User: The target is the bacterial toxin YoeB.

Target sequence: MITILKSSRYQKERDKFAKGDTKRGNALIKTLQKFSKNPAYPSLNLEKLGGTKLWTIRIDKGNRLFFSWIDDNTIILVDIGKHDKYRKY

Starting binder sequence: MSEKYALIADIMYVLFKRAKSPKERLKIAKIAMDRLKDMGGGSKEEVKELFKAYLEHKKKVEKEEEEEQ

Predicted complex (target, then binder):
């Protein structure tokens, strides 16, 4: 079972992402549930960002969830954003 | 255990806070129940745990807002 921690940045970006948008809220919940069940689900498109400790998974067509592994069973959620946000890292 | 409910509850709070009508609130509630069923059933006990997580999150956020004023 994977423990999921939430950074302050993630929490602010989560609120912005889902604000007034039930489709985005639903997609984010689905993404997190899939990840908890099996991080390797193909639809998640799990990807490690080269040169960083960050990984991404797909929320929807234009948006990714950014996270880091703290240990084998624990992640911390870091950010939500478009695919090209990786350039900030 | 409650962390999986907290993931749903945190997002429910954001959606409910901006909901403008009873119809929108019902839509959000349906989303929450559908996601709870995907976790393994949506029993009365699971619904109670989700609601508890929602209230915990709401209380935390409202306390933080009061402290920033």
């Amino acid at each position: 079972m994977i423990t999921i921690l939430k950074s302050s940045r993630y929490q602010k970006e989560r609120d912005k992402f889902a604000k007034g948008d039930t489709k985005r809220g639903n997609a984010l919940i689905k993404t997190l549930q899939k990840f908890s069940k099996n991080p390797a689900y193909p639809s998640l498109n799990l990807e490690k960002l080269g040169g960083t400790k960050l990984w991404t998974i797909r929320i929807d067509k234009g948006n990714r969830l950014f996270f880091s592994w703290i240990d084998d069973n624990t992640i911390i959620l870091v950010d939500i954003g478009k695919h090209d946000k990786y350039r900030k890292y | 255990m409650s962390e999986k409910y907290a993931l749903i509850a945190d997002i429910m709070y954001v959606l409910f806070k901006r909901a403008k009508s009873p119809k929108e609130r019902l839509k959000i509630a349906k989303i929450a129940m559908d996601r709870l069923k995907d976790m393994g059933g949506g029993s009365k006990e699971e619904v109670k745990e989700l609601f508890k997580a929602y209230l915990e999150h709401k209380k935390k956020v409202e306390k933080e807002e009061e402290e920033e004023q």

Reply: Every structure and outcome here reflects how a prediction model sees the interface, and none is a laboratory measurement.

User: What happens with lysine in place of the binder's Ile8 and tyrosine in place of Ile31? Ile8 rests on the target's Ile29, and Ile31 on its Thr22 and Asn26.

Reply: Predicted binding is much weaker, with no reliable placement of the binder. A charge against the target's Ile29 may be costly, or the tyrosine ring too bulky. The starting design remains the current lead.

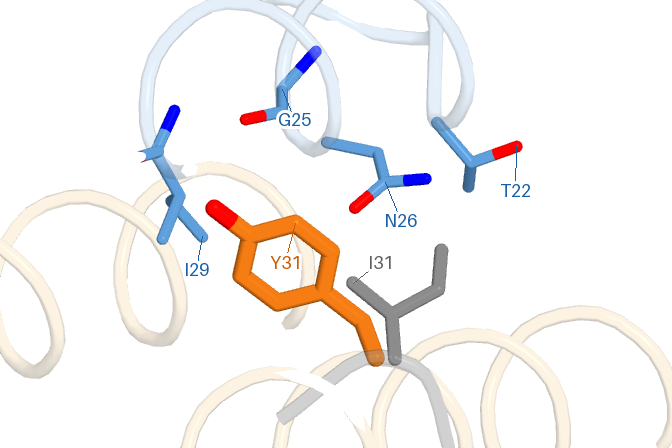
Tyrosine in place of Ile31, overlaid on the earlier pose near the target's Thr22, Asn26 and Ile29, with the old side chain gray, the new one orange and target residues blue. Each close-up shows one of several predicted models, with close polar atoms joined by dashes; the text goes by what most predictions agree on, which may be fewer bonds.

User: How about arginine in place of the binder's Leu15 and alanine in place of Glu24? Leu15 touches the target's Ala18 and Thr22, while Glu24 has no lasting contact.

Reply: Predicted affinity falls sharply, and the pose becomes uncertain. A long, charged arginine may suit that small patch poorly, though the alanine could contribute.

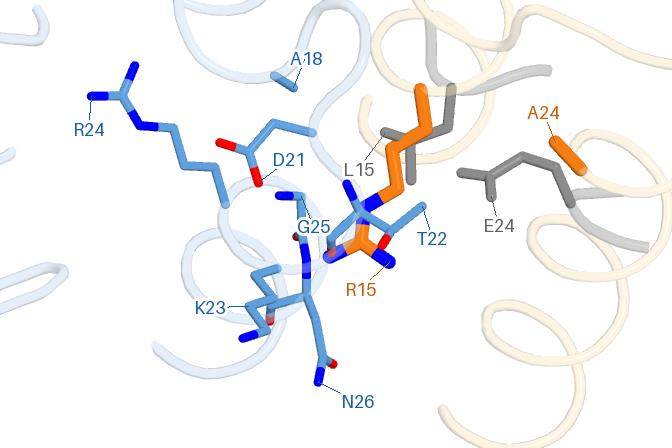
Arginine in place of Leu15 and alanine in place of Glu24, superimposed on the earlier pose near the target's Ala18 and Thr22.

User: And leucine in place of the binder's Glu24, with tyrosine in place of Lys27, which lies against the target's Thr22?

Reply: This design has far weaker predicted binding and no dependable pose. Two hydrophobic groups may be unwelcome at this polar edge, but their effects cannot be separated.

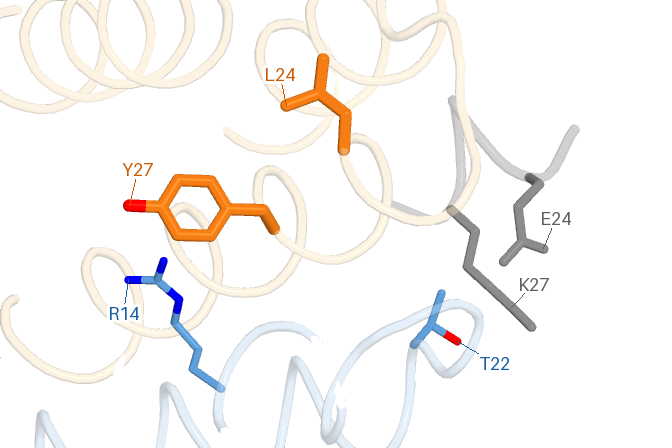
Leucine in place of Glu24 and tyrosine in place of Lys27, overlaid on the earlier pose with the target's Arg14 and Thr22.

User: What about methionine in place of the binder's Ile11 and threonine in place of Leu15? Ile11 nestles among the target's Arg14, Gly25, Leu28 and Ile29, and Leu15 meets its Ala18 and Thr22.

Reply: Predicted affinity drops steeply, leaving the complex poorly defined. The longer methionine may crowd its site, or the smaller, polar threonine may cover too little surface.

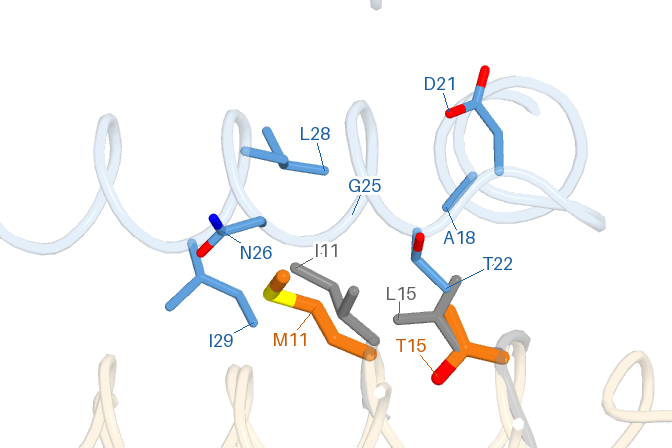
Methionine in place of Ile11 and threonine in place of Leu15, set on the earlier pose near the target's Ala18, Gly25, Leu28 and Ile29.

User: Suppose the binder has lysine in place of Leu7, which touches the target's Leu32, together with arginine in place of Leu15.

Reply: Binding is predicted to be much weaker, and no trustworthy pose emerges. Both mutations put positive charge where leucine provided nonpolar packing, a plausible penalty on a target already rich in lysine.

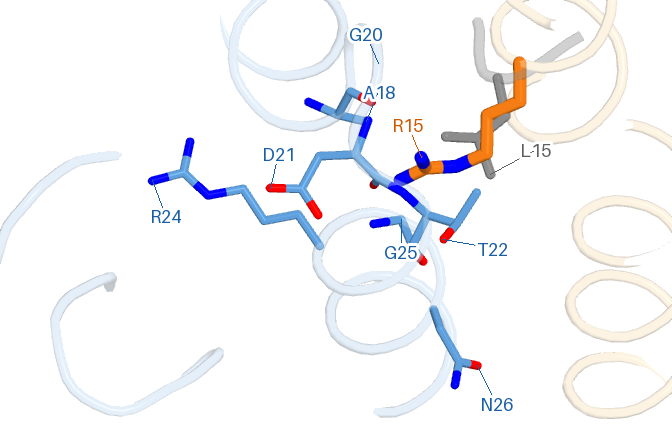
Arginine in place of Leu15, superimposed on the earlier pose near the target's Ala18, Thr22 and Arg24.

User: What does asparagine in place of the binder's Asp10 do, alongside glutamate in place of Lys27? Asp10 forms salt bridges with the target's Lys6 and Arg14, and Lys27 touches its Thr22.

Reply: Predicted affinity falls a long way, and the binder's position is unclear. Neutral asparagine cannot form salt bridges, which is a likely cause, although the glutamate may also matter.

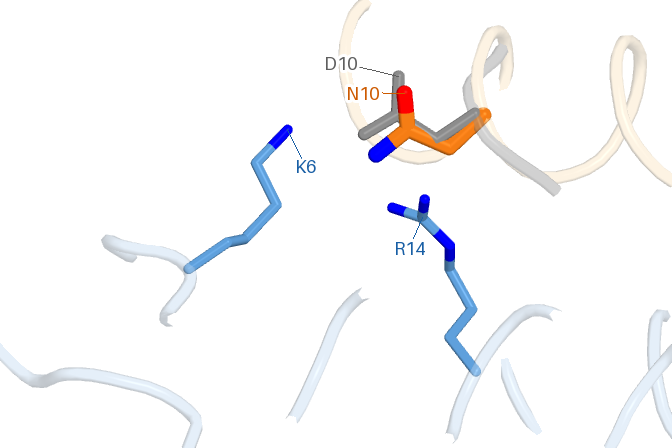
Asparagine in place of Asp10, overlaid on the earlier pose beside the target's Lys6 and Arg14.

User: And lysine in place of the binder's Glu24, with asparagine in place of Lys27, the neighbor of the target's Thr22?

Reply: Predicted binding is about the same, so the starting design stays the current lead. The binder's Asn27 hydrogen bonds to the target's Thr22, while Lys24 finds no regular partner. This edge apparently accepts some polar swaps.

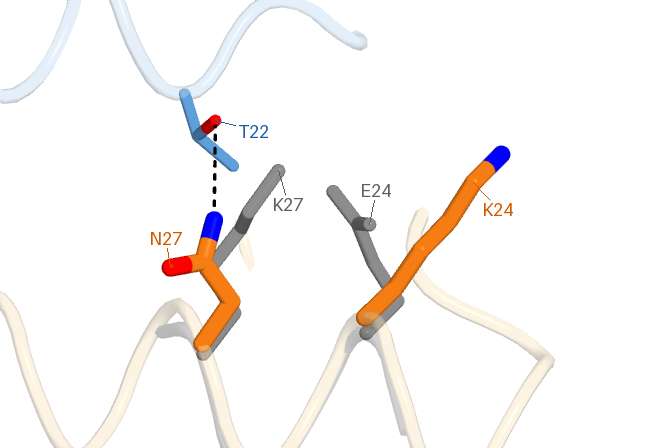
Asparagine in place of Lys27 and lysine in place of Glu24, with the target's Thr22.

User: What about serine in place of the binder's Met1, which has no consistent contact with the target?

Reply: Predicted affinity rises, and this design becomes the current lead. The serine makes no lasting contact either, so the interface does not explain the gain.

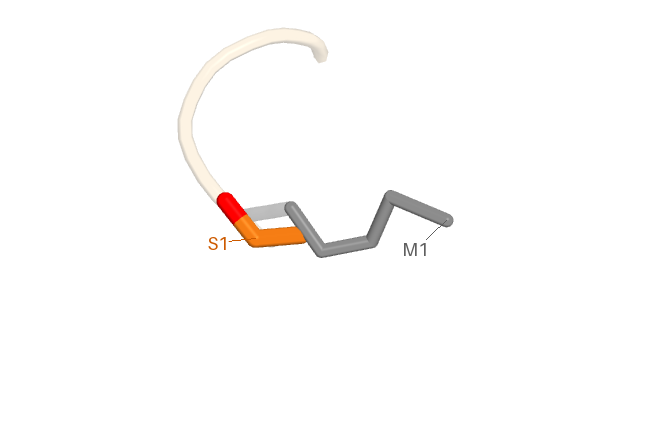
Serine in place of Met1, with no target residue near enough to show.

User: How about tyrosine in place of the binder's Arg18 and asparagine in place of Arg35? Arg18 lies against the target's Lys19. Arg35 hydrogen bonds to its Asn26, touches Ile29, Lys30 and Gln33, and has a backbone hydrogen bond with Gln33.

Reply: Predicted binding is stronger, and both mutations join Ser1 in the current lead. Tyr18 still rests on the target's Lys19, while Asn35 keeps only the Asn26 bond and Ile29 contact. Elsewhere, the binder's Leu7 gains contact with the target's Lys6, and its Ile31 loses Thr22. Removing positive charges near the target's lysines may ease repulsion, but neither mutation can be credited alone.

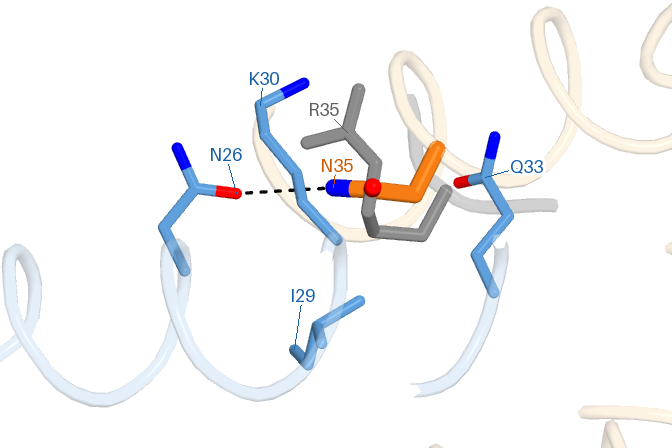
Asparagine in place of Arg35, near the target's Asn26, Ile29, Lys30 and Gln33.

User: What follows from valine in place of the binder's Ala6 and lysine in place of Ala29? Neither alanine regularly touches the target.

Reply: Predicted affinity hardly moves, and the current lead is unchanged. The valine just grazes the target's Lys6 and the new lysine has no steady partner, so both positions seem peripheral.

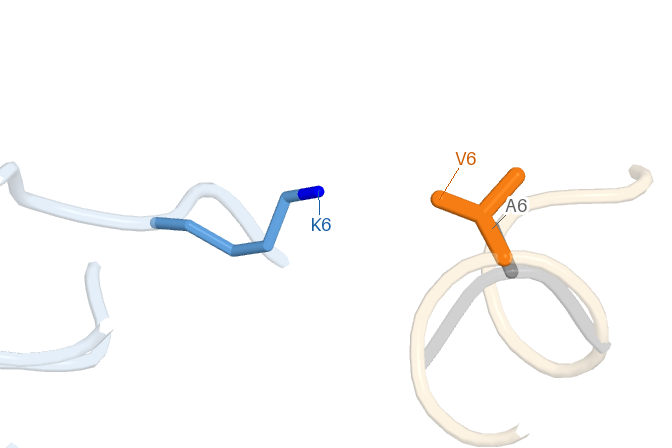
Valine in place of Ala6, beside the target's Lys6.

User: And valine in place of the binder's Ile11, with glycine in place of Ala32? Ile11 contacts the target's Arg14, Gly25, Leu28 and Ile29, while Ala32 has no lasting contact.

Reply: Predicted affinity goes up, and the current lead takes on both mutations. Val11 keeps the same partners, and Gly32 stays off the interface. The binder's Ile8 gains the target's Gln33, while its Met12 leaves Ile29. The shorter valine may let the helix settle more snugly, though the glycine could share the credit.

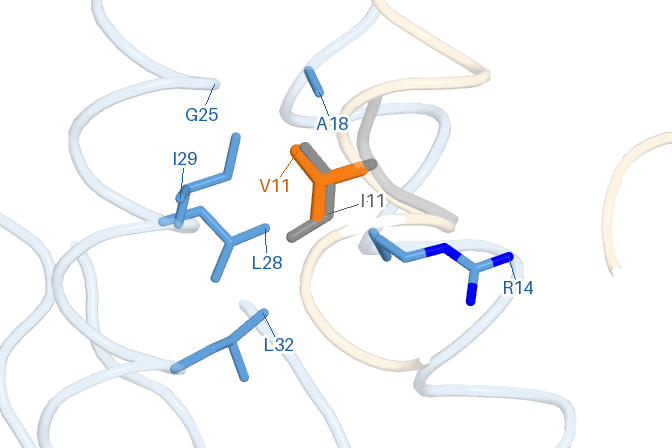
Valine in place of Ile11, among the target's Arg14, Gly25, Leu28 and Ile29.

User: What about leucine in place of the binder's Glu3? The glutamate touches the target's Thr3 and Ile4 and hydrogen bonds to the Ile4 backbone.

Reply: Predicted binding is much weaker. Leucine touches the same residues, but its side chain cannot hydrogen bond. That polar link to the target's strand probably helps anchor this end of the helix.

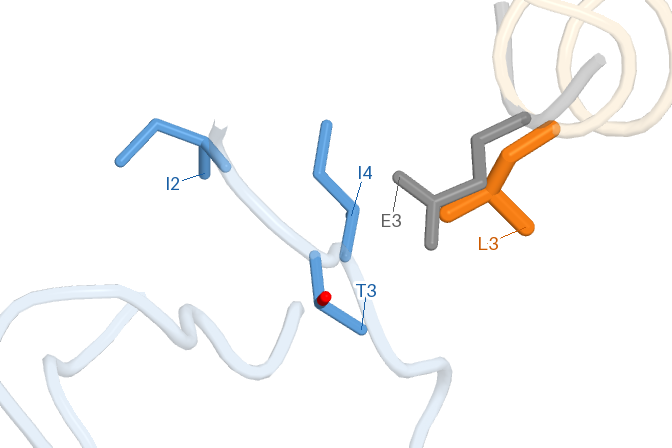
Leucine in place of Glu3, beside the target's Ile2, Thr3 and Ile4.

User: How does asparagine in place of the binder's Ile31 fare? In the current lead, the isoleucine rests on the target's Asn26.

Reply: Predicted affinity falls markedly. The asparagine hydrogen bonds to the target's Asn26, while the binder's Val14 loses contact with the target's Lys19. The new bond seems a poor trade for isoleucine's nonpolar bulk, perhaps because water already satisfies such polar groups.

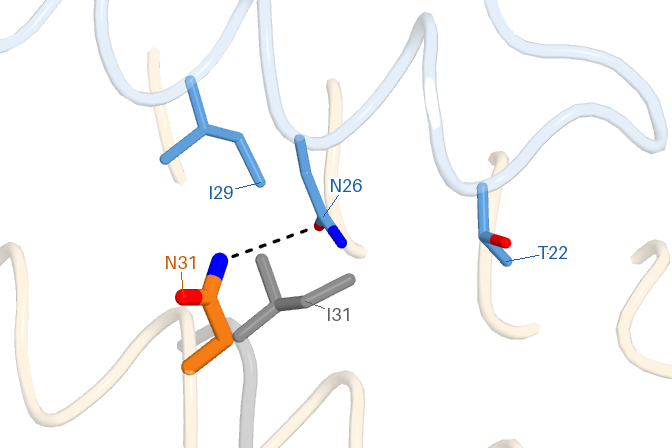
Asparagine in place of Ile31, near the target's Thr22, Asn26 and Ile29.

User: And proline in place of the binder's Leu7, with lysine in place of Arg25? Leu7 meets the target's Ile4, Lys6 and Leu32, while Arg25 has no regular partner.

Reply: The design is predicted to bind far more weakly. Pro7 keeps the target's Ile4 and Leu32 but loses Lys6, and the binder's Glu3 loses its bond to the Ile4 backbone. Lys25 stays off the interface. Proline distorts helices, making it the likelier cause, though it is not tested alone.

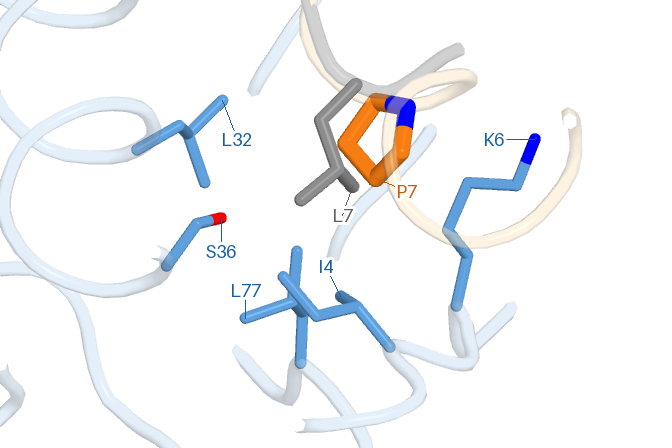
Proline in place of Leu7, near the target's Ile4, Lys6 and Leu32.

User: What about glutamate in place of the binder's Asp10 and valine in place of Phe51? Asp10 pairs with the target's Lys6 and Arg14, and Phe51, in the binder's third helix, has no steady target contact.

Reply: Predicted affinity drops substantially. Glu10 keeps both salt bridges and Val51 stays off the interface, although the binder's Ile28 loses the target's Thr22. Shrinking the phenylalanine may disturb the binder's fold, but this pair alone cannot show that.

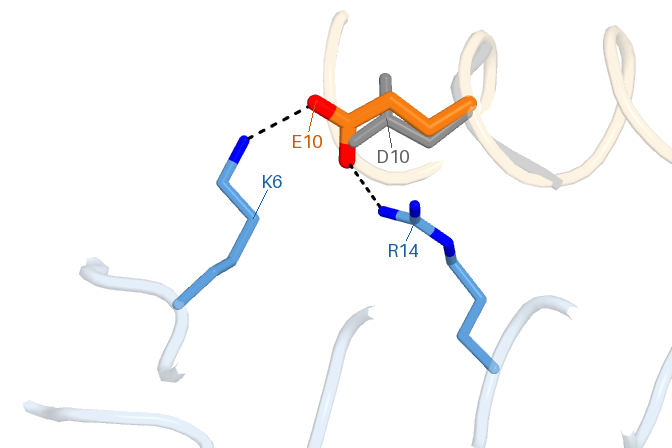
Glutamate in place of Asp10, with the target's Lys6 and Arg14.

User: Suppose valine in place of the binder's Phe51 comes with asparagine in place of Ile31, which touches the target's Asn26.

Reply: Predicted binding is far weaker. Asn31 touches and hydrogen bonds to the target's Asn26, and the binder's Ile28 again leaves Thr22. The asparagine is costly by itself, so this reveals little about the valine.

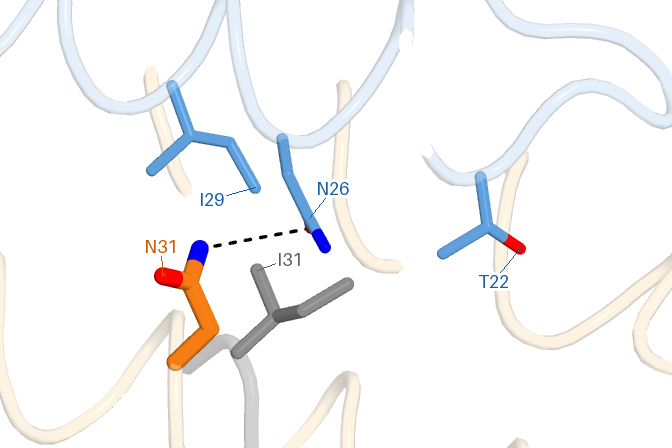
Asparagine in place of Ile31, shown with the target's Thr22, Asn26 and Ile29.

User: And glutamate alone in place of the binder's Asp10, the partner of the target's Lys6 and Arg14?

Reply: Predicted affinity is essentially unchanged, so the current lead keeps aspartate. Both salt bridges persist, suggesting that charge matters more than length here. This also points to valine in place of Phe51 as the source of that pair's loss, perhaps through poorer packing within the binder.

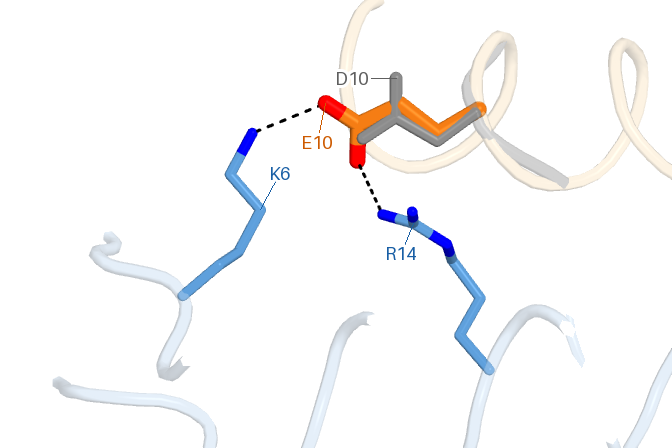
Glutamate in place of Asp10, beside the target's Lys6 and Arg14.

User: Which design is best overall?

Reply: It is the current lead, carrying Ser1, Val11, Tyr18, Gly32 and Asn35. Its predicted binding is far stronger than the starting design's, and its interface is modelled with confidence.

Final binder sequence: SSEKYALIADVMYVLFKYAKSPKERLKIAKIGMDNLKDMGGGSKEEVKELFKAYLEHKKKVEKEEEEEQ

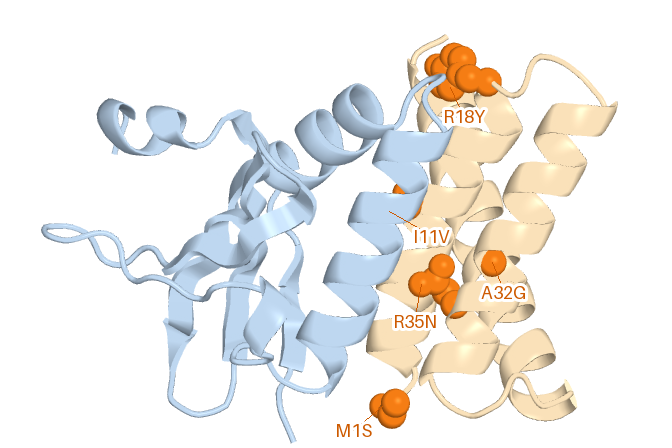
The whole final complex, with the target pale blue, the binder pale orange and side chains that differ from the start as orange spheres.

User: What does this target want from a binder?

Reply: The predictions favor a first helix with a nonpolar face. The binder's Leu7, Ile8 and compact Val11 cover the target's Leu28, Ile29 and Leu32, while its Val14 and Leu15 meet the target's Ala18. Polar anchors flank that face: Glu3 bonds to the backbone of the target's Ile4, and either acidic residue at binder position 10 pairs with the target's Lys6 and Arg14.

They also favor isoleucine at binder position 31, neutral residues at 18 and 35 near the target's lysines, and keeping Phe51 behind the interface. They disfavor leucine at 3 and asparagine at 31. On the less certain evidence of paired mutations, they also argue against positive charge at 7, 8 or 15, proline at 7, and losing the negative charge at 10.